# Recognizing a PilZ domain with a nanobody

A protein surface that mixes charged groups with nonpolar patches poses a chemical problem: a binder must cover the patches while compensating any polar group it strips of water. Here the surface belongs to a PilZ domain-containing protein from Bacillaceae, and the binder is a nanobody. Every structure and binding effect described is a prediction from computation, not a measurement.

Target sequence: MLYKRNEYFRYTFEEPFKATFRLIKDASETSPEEISKKGNCKMIDISPKGVKMYSELFIAIDKLNHVELQFQLDETPMQIIGEFIWSRRQKEGFEYGVRLMGDEVSESLIISELKSRRKKELELKK

Starting nanobody: QVQLVESGGGLVQAGGSLRLSCAASGSISRFSRVGWYRQAPGKQRELVAAIYSPELIKYADSVKGRFTLSRDNAKNTVYLQMNSLKPEDTAVYYCNVWGFNDYWGQGTQVTVSS

Predicted structure:
């Protein structure tokens, strides 16, 4: 008999999944709030509450702690605000843990898009 | 494919209040940022206030405590309540949504007389 976890089940991509991101900076009187240029990343895993991503770019997450992620799991493109929780240096770049700051609608959409993607993957393996 | 229509601008005496509205023709819940910018003559456009998520609402330092940004998802409308207005708040105010695409309204003039 399988036990249930307290957390959502994470989906791990067979290949790191291409996505883009932009960093969110604080507004100031002399510099309007800026969203950074688009950066490339790859998602290693995803759940409705979080993403592990990889990028070659160094991000000082203690100073730039919010991010917009843009990706398309199946048919619906998504953009979700997140908060960097941790970072880890790798040989060729960095891994980042991101807490997704969406709502129940975005969480449900992630789940439904993952289910649809998985169904299509199984169809192709037949 | 989203159209934004601002309203609520006008002429007001210093110390007065205005409420700006931005009505969207489509759902704005899909965008990562919803808010207001302003541009005074001869100046660069600047952020006034933005909602990035239910947990993250940001204000320019010059308007903190005087302006309140809110949204009504059922009406697809964003509001900017502007209190204690000053002459330096005089500008064209633009509603903006941003995500995969970037959409702007036509702007509404706010003029604060001394």
């Amino acid at each position: 008999m399988l036990y249930k976890r307290n957390e959502y089940f994470r989906y791990t991509f067979e290949e790191p999944f291409k996505a883009t991101f932009r960093l969110i900076k604080d507004a100031s009187e002399t510099s309007p709030e800026e969203i950074s240029k688009k950066g490339n990343c790859k998602m290693i895993d995803i759940s409705p509450k979080g993403v592990k991503m990889y990028s070659e770019l160094f991000i000082a997450i203690d100073k730039l702690n919010h991010v917009e992620l843009q990706f398309q799991l199946d048919e619906t493109p998504m953009q979700i605000i997140g908060e960097f929780i941790w970072s880890r240096r790798q040989k060729e770049g960095f891994e980042y843990g991101v807490r997704l700051m969406g709502d129940e609608v975005s969480e449900s959409l992630i789940i439904s898009e993952l289910k649809s993607r998985r169904k299509k993957e199984l169809e192709l393996k037949k | 494919q989203v159209q934004l229509v601002e309203s609520g601008g006008g002429l007001v005496q210093a110390g007065g209040s205005l409420r700006l509205s931005c009505a969207a023709s489509g759902s704005i819940s899909r965008f990562s940022r919803v808010g207001w910018y302003r541009q005074a003559p001869g100046k660069q456009r600047e952020l006034v206030a933005a909602i990035y998520s239910p947990e993250l609402i940001k204000y320019a330092d010059s308007v903190k405590g005087r302006f309140t940004l809110s949204r009504d998802n059922a009406k697809n409308t964003v509001y900017l309540q502007m209190n204690s207005l000053k002459p330096e708040d005089t500008a064209v105010y633009y509603c903006n949504v941003w995500g995969f695409n970037d959409y702007w309204g036509q702007g509404t003039q706010v003029t604060v007389s001394s």

Numbering is sequential along each chain and follows no antibody scheme. All mutations are in the nanobody, whose binding loops are CDR1, CDR2 and CDR3. Each design derives from, and is compared with, the reference: the best so far, initially the starting nanobody.

## 1. p.Lys58Thr

Lys58 in CDR2 forms a salt bridge with target Asp26. With threonine there, the design underperforms in silico, and no reliable pose emerges. A short, neutral side chain cannot preserve the ion pair, which probably explains the loss.

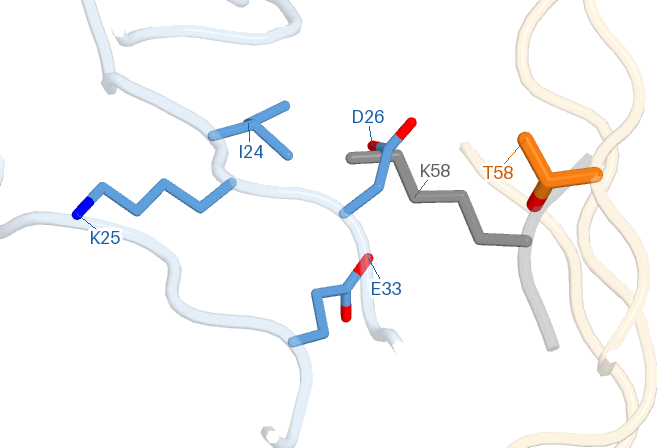
Close-up of p.Lys58Thr near target Asp26 and Glu33, with the old side chain gray, the new one orange and target residues blue. Dashes in these pictures mark polar contacts in a single prediction; a bond that most other predictions lack is treated as absent in the text.

## 2. p.Leu56Phe and p.Phe100Tyr

Leu56 in CDR2 rests against target His66, while Phe100 in CDR3 lies on target Gln70, Pro77, Met78 and Gln79. This design is predicted to bind worse, and its placement is uncertain. Either the larger ring at 56 or the added hydroxyl at 100 could be responsible.

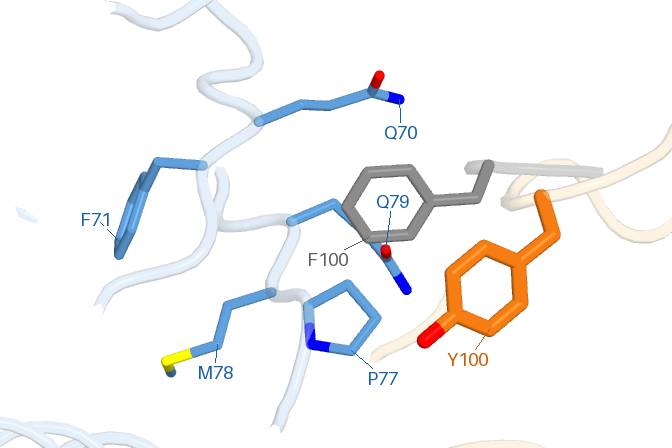
The p.Phe100Tyr variant laid onto the reference pose, near target Gln70, Pro77 and Met78.

## 3. p.Arg30Pro and p.Leu56Arg

Arg30 in CDR1 makes a backbone hydrogen bond to target Gln79, and Leu56 contacts target His66. The pair underperforms by a wide margin in silico, without a dependable pose. Proline restricts the backbone and lacks an amide hydrogen, while arginine puts charge at a packing position; either might be costly.

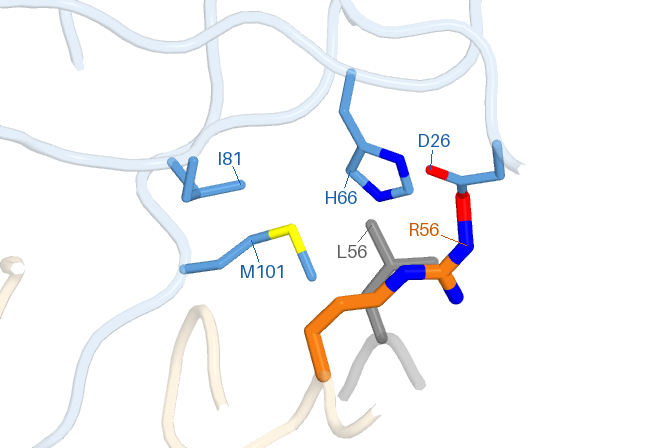
Position 56 in p.Leu56Arg, beside target His66, Ile81 and Met101.

## 4. p.Phe100Ala

The ring of Phe100 covers target Gln70 and Pro77 through Gln79. Cutting it back to a methyl group gives a design predicted to bind worse, with no trustworthy pose. As this mutation stands alone, it suggests that the ring supplies useful packing.

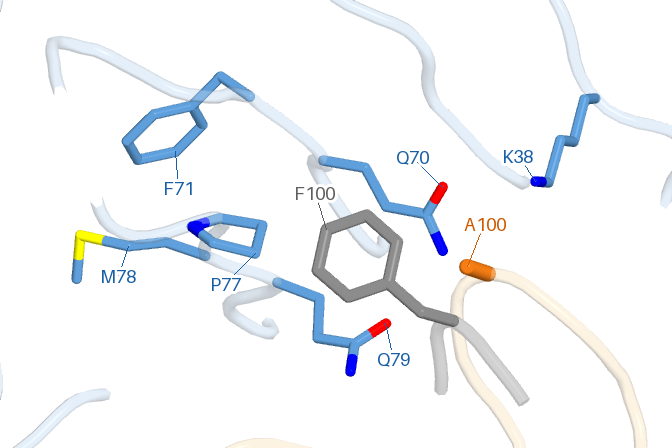
The p.Phe100Ala site with target Gln70, Pro77, Met78 and Gln79.

## 5. p.Tyr52Val and p.Lys58Gly

Tyr52 in CDR2 touches target Ile24, Glu33 and Ile81 and hydrogen-bonds to that glutamate; Lys58 pairs with target Asp26. Predicted binding is far worse, and the arrangement is unresolved. An aromatic surface, a hydroxyl and a charge vanish together, so their contributions cannot be separated.

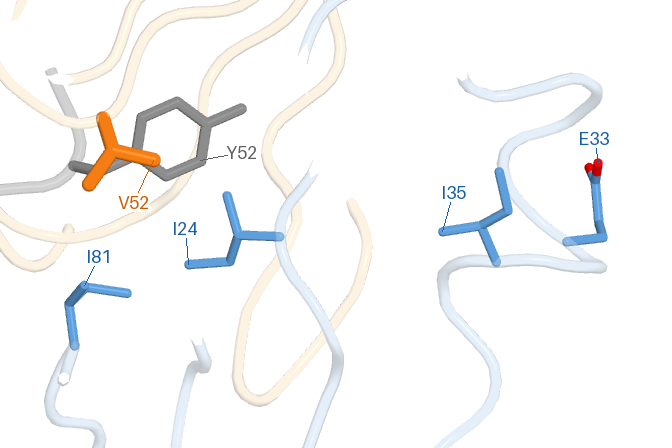
Close-up of p.Tyr52Val among target Ile24, Glu33 and Ile81.

## 6. p.Glu55Tyr and p.Lys58Tyr

Glu55 in CDR2 pairs with target Arg99 and touches target Met101, while Lys58 bridges to target Asp26. In silico, the double tyrosine underperforms and has no well-defined pose. Neutral rings can replace neither salt bridge, though the change at 58 alone might account for the result.

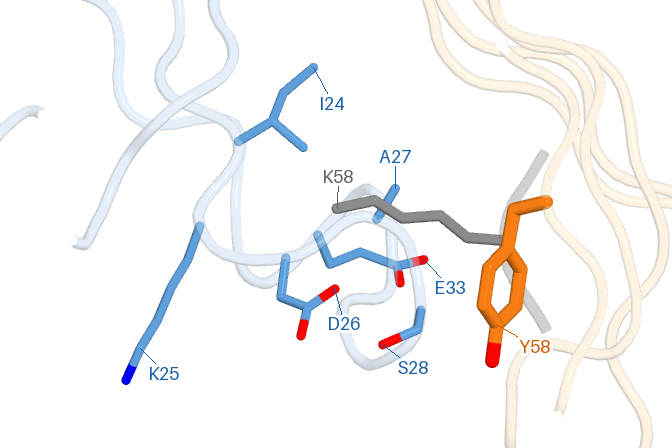
The p.Lys58Tyr site near target Asp26, Ala27 and Glu33.

## 7. p.Lys58Arg and p.Phe100Tyr

These mutations conserve the charge facing target Asp26 and the ring lying against target Pro77 and Met78. The design is predicted to bind far worse and cannot be placed reliably. Similar chemistry may not suffice where shape matters. Tyr100 also appears in design 2, making it a suspect, but it is not tested alone.

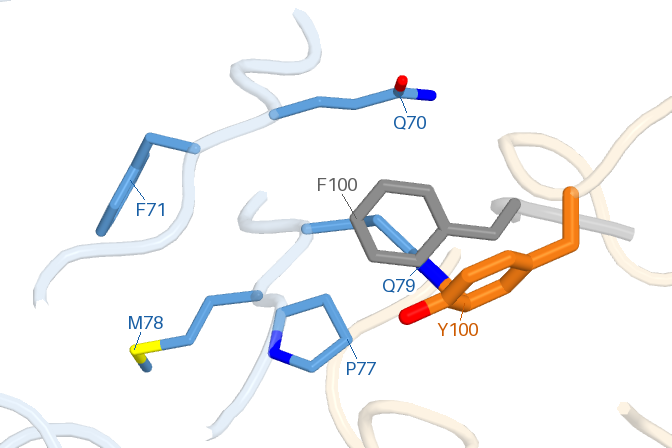
Close-up of p.Phe100Tyr with target Gln70, Pro77, Met78 and Gln79.

## 8. p.Phe31Trp

Phe31 in CDR1 only grazes target Gln79. With tryptophan, the design outperforms the reference in silico and replaces it.

Trp31 packs against target Val105, Ser106 and Leu109 on a helix, hydrogen-bonds to target Asp103, and makes a backbone hydrogen bond to target Gln79. Indole plausibly suits this spot because it combines a broad nonpolar face with an NH donor. A like-charge approach between binder Asp61 and target Glu29 also disappears.

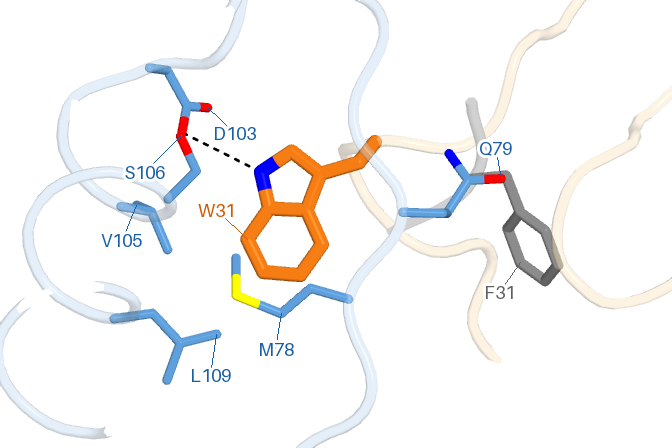
The p.Phe31Trp site with target Gln79, Asp103, Val105, Ser106 and Leu109.

## 9. p.Arg30Tyr and p.Phe100Met

Arg30 now pairs with target Asp103 and touches target Val105; Phe100 still covers the patch around target Pro77. The design is predicted to bind worse.

The pose shifts. Tyr30 spreads over target Met78, Ile80 and the helix and hydrogen-bonds to target Asp103, while Trp31 loses that bond and part of its helix packing. Met100 finds no stable contact. Tyr30 seems to compete for Trp31's site, and new backbone bonds from CDR1 apparently do not offset the losses.

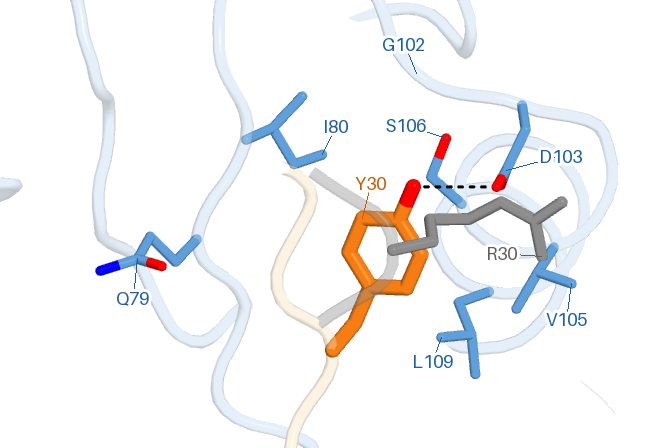
Close-up of p.Arg30Tyr, with the old binder laid onto the new pose, near target Ile80, Asp103 and Val105.

## 10. p.Lys58Asp

This mutation reverses the charge of the lysine paired with target Asp26. The result underperforms in silico. Asp58 merely brushes target Ala27, and binder Phe100 loses contact with target Met78. As with threonine, the missing salt bridge is the likely cause.

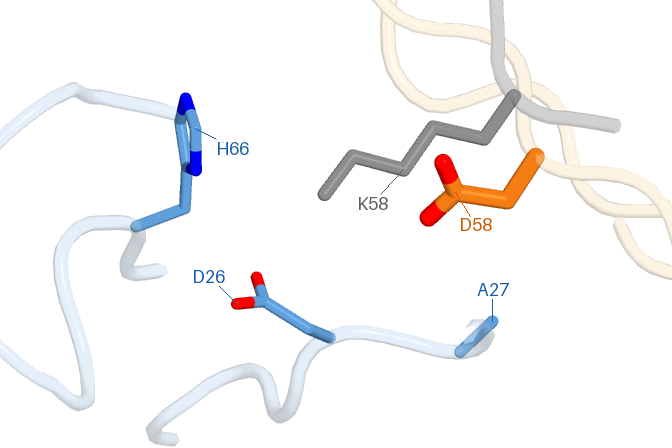
Position 58 in p.Lys58Asp, beside target Asp26 and Ala27.

## 11. p.Pro54Ser

Pro54 in CDR2 has only glancing contact with target Met101, Gly102 and Asp103. Serine here is predicted to bind far worse, with no convincing pose. The contacts do not explain so large an effect; proline may instead hold the loop in shape.

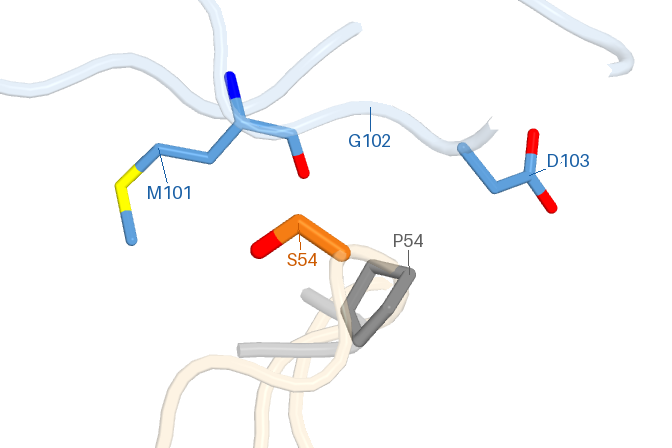
The p.Pro54Ser site next to target Met101, Gly102 and Asp103.

## 12. p.Trp31Phe and p.Glu55Ser

Trp31 engages target Asp103 and the helix, and Glu55 contacts target Arg99 and Met101. Together, the mutations underperform in silico. Phe31 touches target Gln79, Val105 and Ser106, but misses Leu109 and the bond to Asp103. Ser55 gives up the salt bridge. The result fits design 8, although both mutations may contribute.

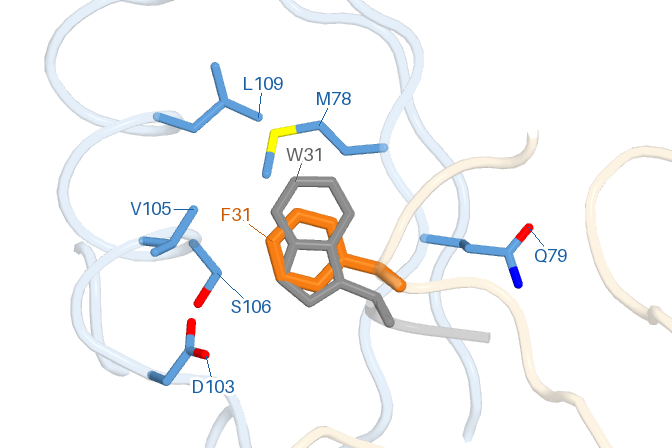
Close-up of p.Trp31Phe with target Asp103, Val105, Ser106 and Leu109.

## 13. p.Ser53Glu and p.Phe100Lys

Ser53 in CDR2 sits against target Met101, and Phe100 against target Pro77 and its neighbors. Predicted binding is much worse, and the pose is indeterminate. Both mutations bring charge to partly nonpolar surfaces, where shedding water is probably expensive.

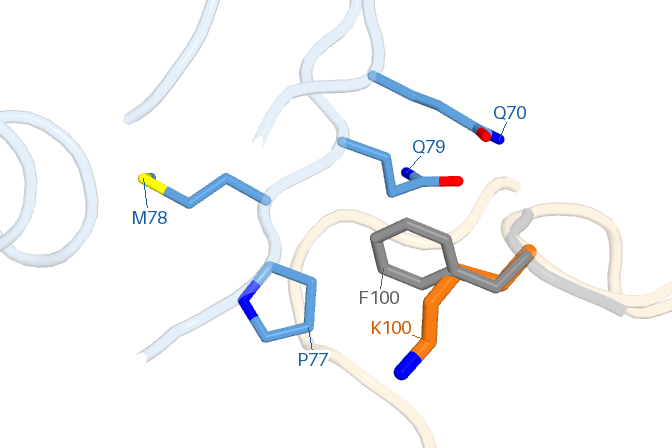
The p.Phe100Lys variant laid onto the reference pose, near target Gln70, Pro77 and Met78.

## 14. p.Trp98Leu and p.Gly99Ser

In CDR3, Trp98 packs against target Arg22, Ile24, Ile35 and Glu68, and Gly99 makes a backbone hydrogen bond to target Gln70. This design is predicted to bind better and becomes the reference.

Leu98 keeps those packing partners and adds a backbone bond to target Gln79, while Ser99 retains the bond to target Gln70. Binder Ser29 also gains hydrogen bonds to target Gln79. A smaller residue at 98 may let the loops settle, but neither mutation is isolated. The gain comes despite Glu55 losing its salt bridge and Leu56 leaving target His66.

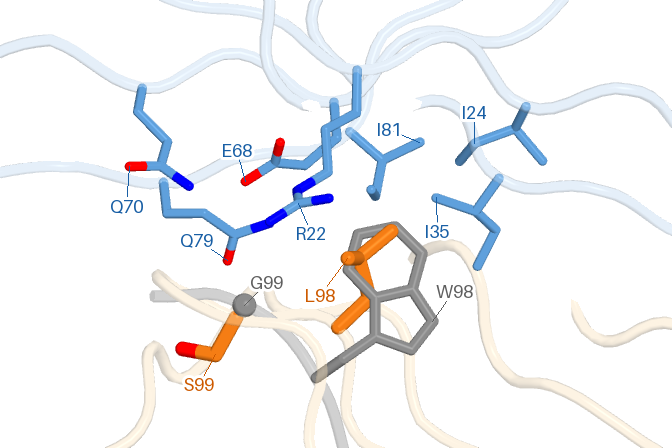
Close-up of p.Trp98Leu and p.Gly99Ser with target Arg22, Ile35, Glu68, Gln70 and Gln79.

## 15. p.Ser32Ala and p.Asp102Tyr

Ser32 in CDR1 bonds through its backbone to target Gln79, while Asp102 in CDR3 scarcely reaches target Arg22. The pair outperforms the reference in silico and is carried forward.

Ala32 preserves the backbone bond, which needs no hydroxyl, and Tyr102 packs against target Ile35. Binder Leu56 regains target His66, and Phe100 adds a backbone bond to target Glu68, although Ser99 loses its bond to target Gln70. Covering the isoleucine is a plausible benefit, but the credit belongs to the pair.

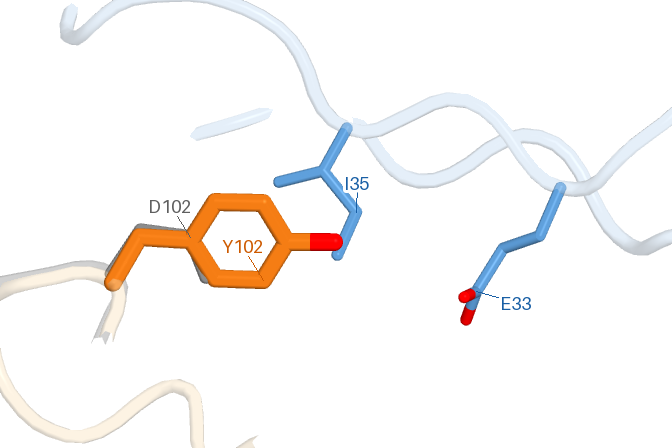
The p.Asp102Tyr site beside target Glu33 and Ile35.

## 16. p.Leu56Val and p.Ser99Gly

Leu56 contacts target His66 and Met101, whereas Ser99 lies only loosely against target Glu68 and Gln79. The design underperforms severely in silico and yields no reliable pose. Valine may be too short, or glycine may loosen CDR3, although earlier references accommodate Gly99.

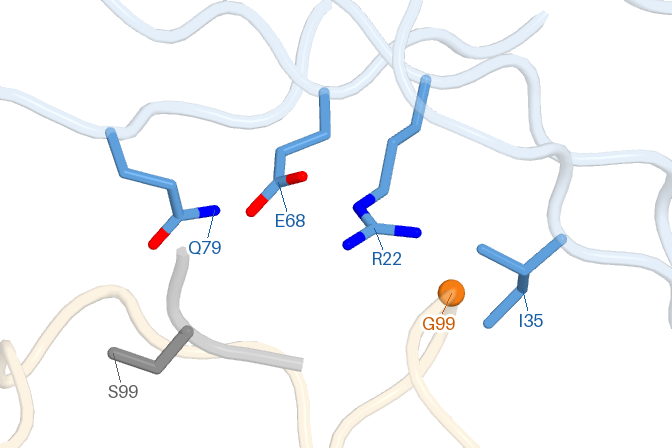
The p.Ser99Gly variant laid onto the reference pose, near target Glu68 and Gln79.

## What the target wants

Design 15 is the best overall, combining p.Phe31Trp, p.Ser32Ala, p.Trp98Leu, p.Gly99Ser and p.Asp102Tyr. It is predicted to bind far better than the starting nanobody, with a confidently modelled interface.

Final nanobody: QVQLVESGGGLVQAGGSLRLSCAASGSISRWARVGWYRQAPGKQRELVAAIYSPELIKYADSVKGRFTLSRDNAKNTVYLQMNSLKPEDTAVYYCNVLSFNYYWGQGTQVTVSS

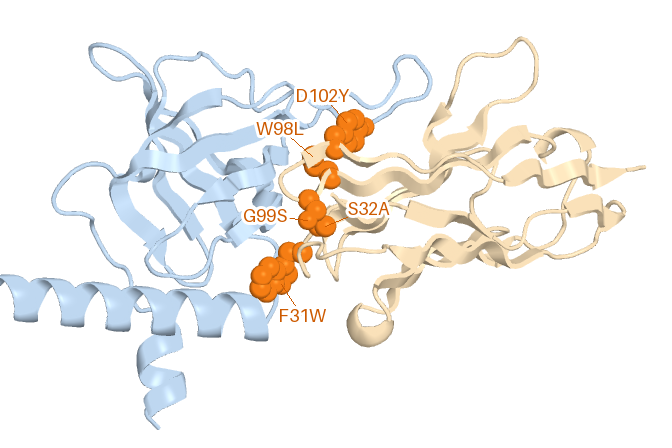
The final complex, with the target pale blue, the binder pale orange and side chains that differ from the start as orange spheres.

The predictions favor a large aromatic donor at binder position 31, where tryptophan covers the target helix and bonds to target Asp103. They favor phenylalanine at 100 over target Pro77 and Met78, lysine at 58 opposite target Asp26, and proline at 54, perhaps for loop shape. Single mutations support each of these choices.

With less direct evidence, they favor Leu98 and Tyr102 around target Ile35, Leu56 against target His66 and Met101, and small residues at 32, 53 and 99. In the final model, binder Ser29 and the Ala32 backbone hold target Gln79, and Arg30 pairs with target Asp103. Binder Arg33, Tyr37 and Tyr52 offer a positive charge and hydroxyls to target Glu33.

The predictions argue against removing the ring at 100, the positive charge at 58 or the proline at 54. More tentatively, they discourage new charges at packing positions and an aromatic residue at 30 that competes with Trp31.